Student: The target is a DUF2000 domain-containing protein, with this sequence: MSLQAEAQPSVDTEAARKPERCVIVVDAALAPGKASNAAAVVAFTLGQRHSHLVGAPLRESDGTAHPGLIPIGIPVLKATAQQLSELRQKSLAHCDVVDFPVQGQATTDYDAFLDAVNALSGPSLQYLAIGLVGPRNRIGKLVGGFALFA

The starting minibinder is: SEEERARNRRIARAFYDFMAEMRSSGEASGGSPEEKEAMKGRLKQLVSGATDAQLDKMLFAVLNGPLSPDIQQVLYEALMEVDAEKDAREEAQ

All structures and binding outcomes here are computed predictions, not measurements.

In helix 3, binder Asp52 forms salt bridges with target Lys18 and Arg136 and rests against Pro19. Is predicted binding weaker or stronger with Asp52 to Lys?

Tutor: Weaker. Lysine lies against target Arg136, so attraction probably gives way to repulsion. The starting design remains our reference, the best so far.

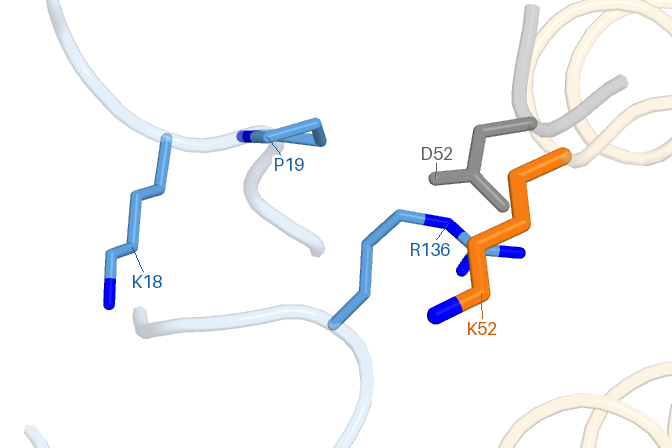
Asp52 to Lys, with the old side chain gray, the new one orange, and target Lys18, Pro19 and Arg136 blue. Each close-up shows one of several predicted models, with close polar atoms joined by dashes; the discussion ignores those that don't recur across predictions.

Student: In helix 4, binder Asp87 pairs with target Lys18 and Arg136 and touches Asn137. True or false: Asp87 to Glu weakens predicted binding.

Tutor: True. Glutamate still touches target Asn137 but loses the salt bridges. Its extra length seems to put the charge out of position.

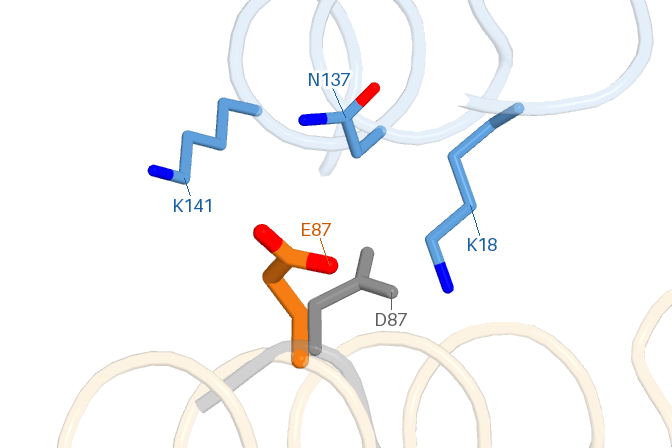
Asp87 to Glu, with the old binder overlaid on the new pose, beside target Lys18, Asn137 and Lys141.

Student: Binder Phe60, in helix 3, sits against target Pro71 and Ile72. How does Phe60 to Tyr fare against the reference?

Tutor: About equally in the predictions. The ring keeps the same partners, and its hydroxyl apparently adds little. Phenylalanine stays.

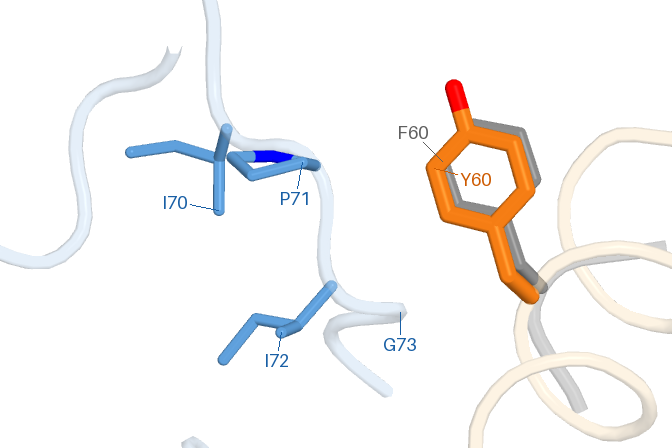
Phe60 to Tyr, beside target Ile70, Pro71, Ile72 and Gly73.

Student: Binder Glu91, in helix 4, makes a salt bridge with target Lys141. Does Glu91 to Gln improve affinity?

Tutor: No, predicted affinity drops. The neutral amide only grazes target Asn137 and Lys141, suggesting that the charge matters here.

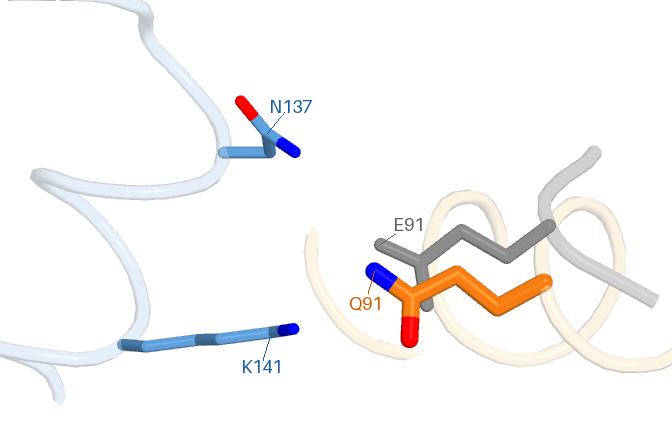
Glu91 to Gln, beside target Asn137 and Lys141.

Student: Binder Asp56, in helix 3, touches target Pro19 and pairs with Arg21. Would one expect Asp56 to Ile to bind less well than the reference?

Tutor: Yes, much weaker binding is expected. Isoleucine contacts target Pro19 and Ile72, while binder Phe60 loses its hold on that Ile72. The new nonpolar contact probably cannot make up for the missing salt bridge.

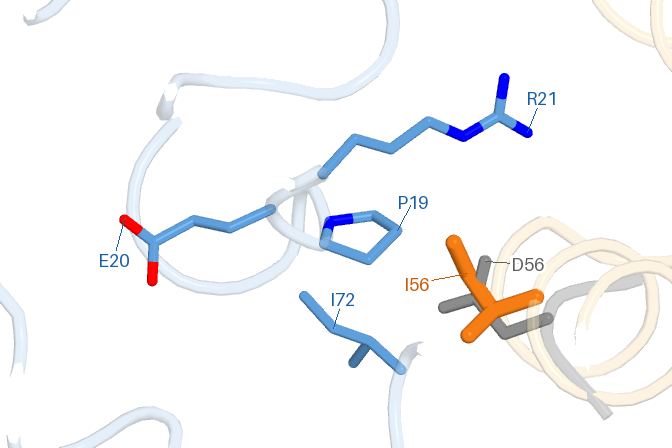
Asp56 to Ile, beside target Pro19, Glu20, Arg21 and Ile72.

Student: Binder Gln73, in helix 4, touches target Ala147 and hydrogen-bonds to the backbone of Leu148. Weaker or stronger with Gln73 to Trp?

Tutor: Far weaker, by prediction. Tryptophan lies along target Phe146, Ala147 and Leu148, but the hydrogen bond disappears and packing loosens elsewhere. Broader contact seems a poor trade for that bond.

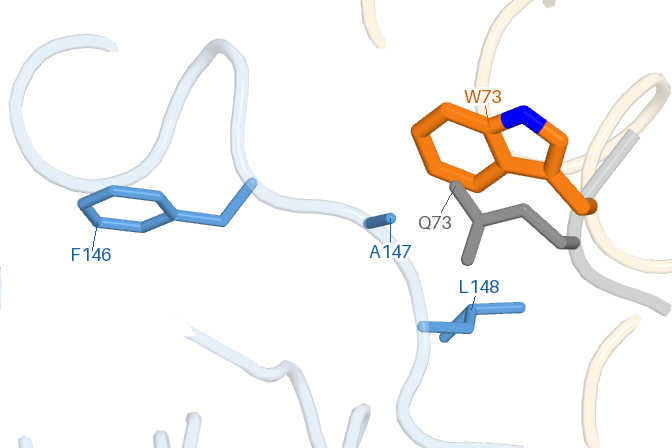
Gln73 to Trp, beside target Phe146, Ala147 and Leu148.

Student: Take the same glutamine, with its bond to the target backbone. True or false: Gln73 to Tyr weakens predicted binding.

Tutor: True, and greatly. Tyrosine retains only the contact with target Ala147. Both aromatic replacements lose the backbone bond, which points to its importance, though their bulk may also hurt.

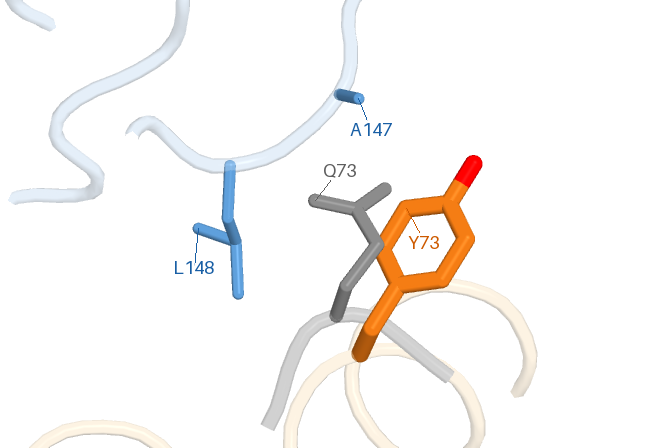
Gln73 to Tyr, beside target Ala147 and Leu148.

Student: Binder Leu55, in helix 3, just brushes target Arg136. How does Leu55 to Trp compare with the reference?

Tutor: It is predicted to fare worse. Tryptophan meets target Arg21, while binder Met80 loses contact with that arginine. The large ring may simply displace a useful neighbor.

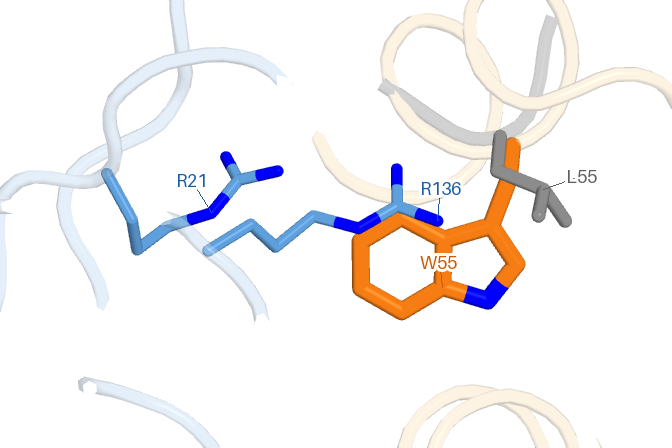
Leu55 to Trp, beside target Arg21 and Arg136.

Student: Binder Asp83, in helix 4, forms salt bridges with target Arg21 and Arg136, and also leans against the latter. Does Asp83 to Glu improve affinity?

Tutor: Yes, predicted affinity improves, and this design becomes the reference. Glutamate pairs with target Arg21 and touches Arg136 without bridging to it. Binder Glu91 gains a hydrogen bond to target Asn137. However, binder Asp56 and Met80 lose their interactions with target Arg21, and binder Phe60 leaves target Ile72. The longer side chain may let the helix settle better, but the contacts alone don't explain the gain.

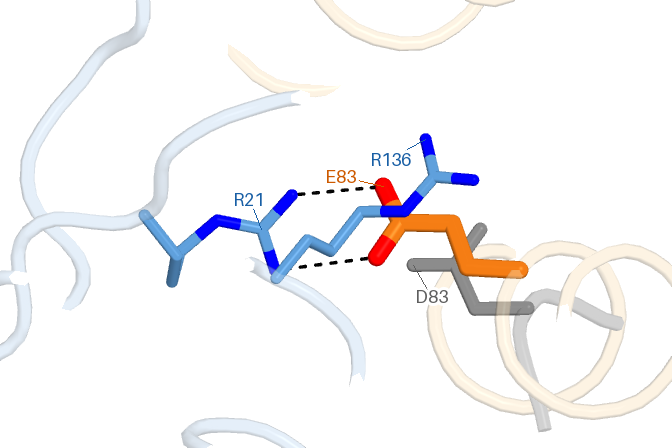
Asp83 to Glu, beside target Arg21 and Arg136.

Student: Binder Phe60 now rests only against target Pro71. Would one expect Phe60 to Val to bind less well than the new reference?

Tutor: No, better binding is expected. Valine hardly reaches target Pro71, Ile72 and Gly73, and binder Leu63 loses target Gly73. But binder Leu59 now meets target Pro75, and binder Met80 regains target Arg21. Removing the ring, which tyrosine preserved, may let these neighbors fit better. The reference now carries Glu83 and Val60.

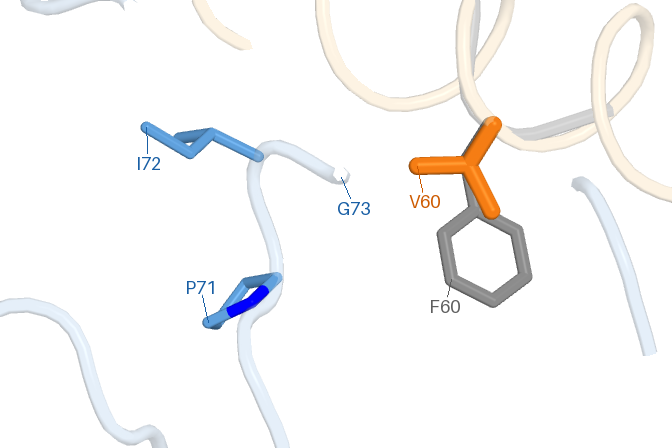
Phe60 to Val, with the old binder overlaid on the new pose, beside target Pro71, Ile72 and Gly73.

Student: Binder Leu63, in helix 3, nestles against target Pro75. Weaker or stronger with Leu63 to Phe?

Tutor: Much weaker in the predictions. The ring touches target Pro75 and Leu148, but binder Leu59 loses its contact with that proline. The site is probably too tight for an aromatic side chain.

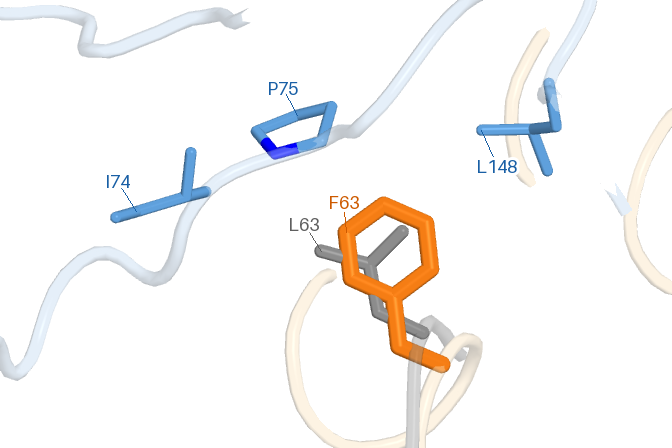
Leu63 to Phe, beside target Ile74, Pro75 and Leu148.

Student: In this reference, binder Asp52 touches target Pro19 and pairs with Arg136. True or false: Asp52 to Met weakens predicted binding.

Tutor: True, by a wide margin. Methionine lies against target Arg136 with no charge to offer, although binder Glu83 picks up a bridge to that arginine. Together with the lysine result, this suggests that position 52 needs its acid.

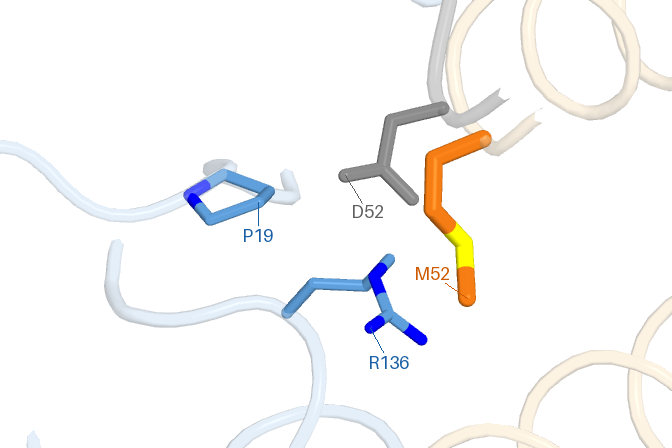
Asp52 to Met, beside target Pro19 and Arg136.

Student: Binder Tyr16, in helix 1, grazes target Ser2 and Leu3. How does Tyr16 to Glu fare against the reference?

Tutor: About equally, as modelled, so it is not kept. Glutamate finds no lasting partner on the target, and the tyrosine's faint contacts probably contribute little.

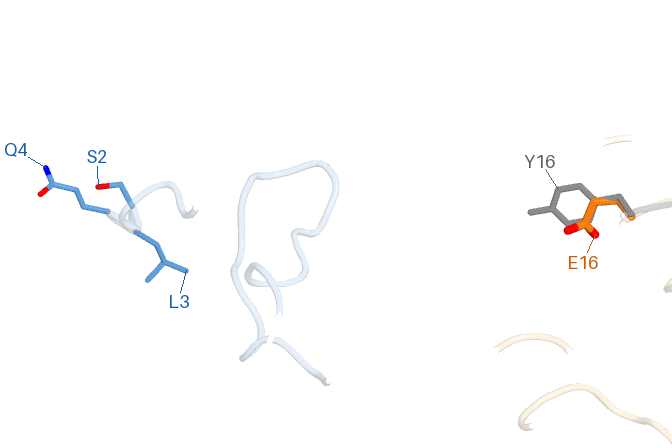
Tyr16 to Glu, beside target Ser2, Leu3 and Gln4.

Student: Binder Asn8, also in helix 1, has no stable contact with the target. Does Asn8 to Asp improve affinity?

Tutor: No, predicted affinity holds steady, and the reference stands. Aspartate makes no stable contact either, so its charge is likely too remote to matter.

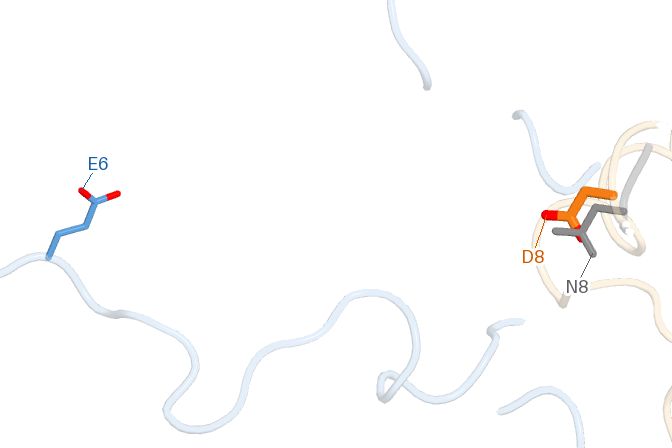
Asn8 to Asp, shown with target Glu6.

Student: On the same helix, binder Ala12 lightly touches target Leu3 and Glu6. Would one expect Ala12 to Arg to bind less well than the reference?

Tutor: No, comparable binding is expected, and alanine stays. Arginine forms no persistent contact, even with target Glu6, which suggests that this position is peripheral.

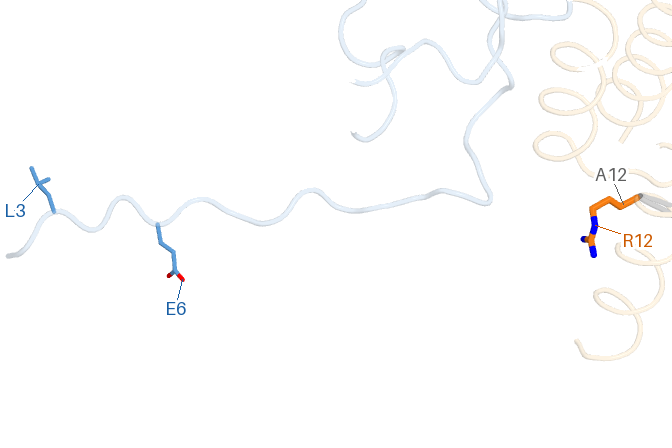
Ala12 to Arg, beside target Leu3 and Glu6.

Student: Binder Met80, in helix 4, lies against target Arg21. Weaker or stronger with Met80 to Trp?

Tutor: Weaker, by prediction. Tryptophan contacts target Gly140 instead. Binder Asp56 and Leu59 switch from target Ile72 and Pro75 to Arg21, while binder Val60 meets target Ile72. The bulky ring seems to force a less favorable arrangement.

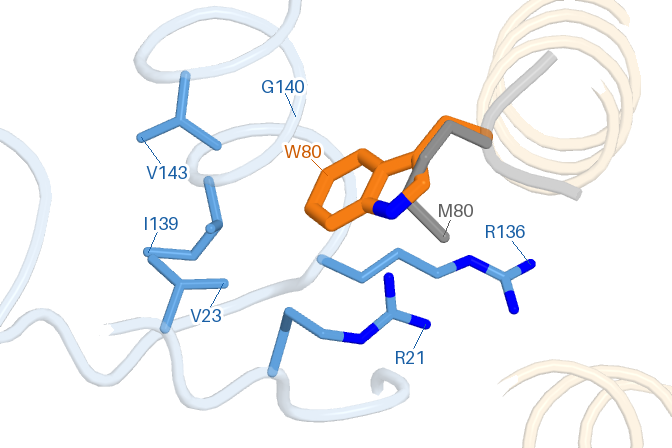
Met80 to Trp, beside target Arg21, Val23, Arg136, Ile139, Gly140 and Val143.

Student: Which design is best overall?

Tutor: The one combining Asp83 to Glu and Phe60 to Val. It is predicted to bind far better than the starting design, with a confidently modelled interface. Its sequence is: SEEERARNRRIARAFYDFMAEMRSSGEASGGSPEEKEAMKGRLKQLVSGATDAQLDKMLVAVLNGPLSPDIQQVLYEALMEVEAEKDAREEAQ

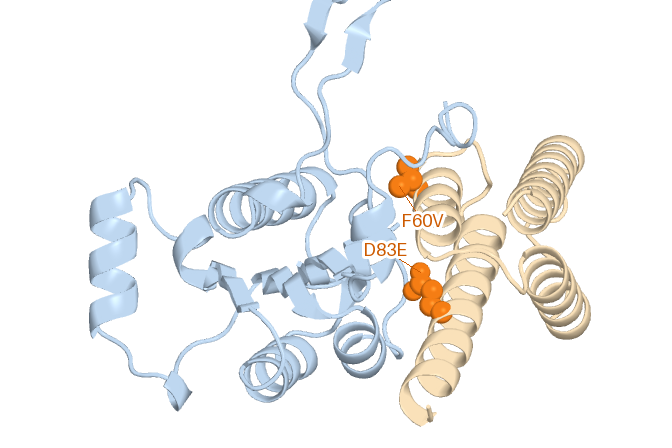
The whole final complex, with the target pale blue, the binder pale orange, and the side chains of binder Val60 and Glu83 as orange spheres.

Student: What does this target want from a binder?

Tutor: The predictions favor acids facing its basic residues: binder Asp52 and Asp87 at target Arg136, binder Glu83 at target Arg21, and binder Glu91 at target Lys141. Length matters as well as charge, with glutamate preferred at 83 and aspartate at 87. Aspartate also beats isoleucine at 56, at least in the starting design.

They favor moderately sized nonpolar side chains along the target loop from Pro71 to Pro75, namely binder Val60 and Leu63, and they favor binder Gln73 for its bond to the backbone of target Leu148. Binder Leu59 and Tyr76 touch target Pro75, and binder Gln72 and Tyr76 touch target Leu148, but no substitution tests these positions.

The predictions argue against removing those acids or placing large rings at binder positions 55, 63, 73 and 80, even when a ring gains contacts. The substitutions tried in helix 1 make little predicted difference, and helices 3 and 4 appear to carry the interface.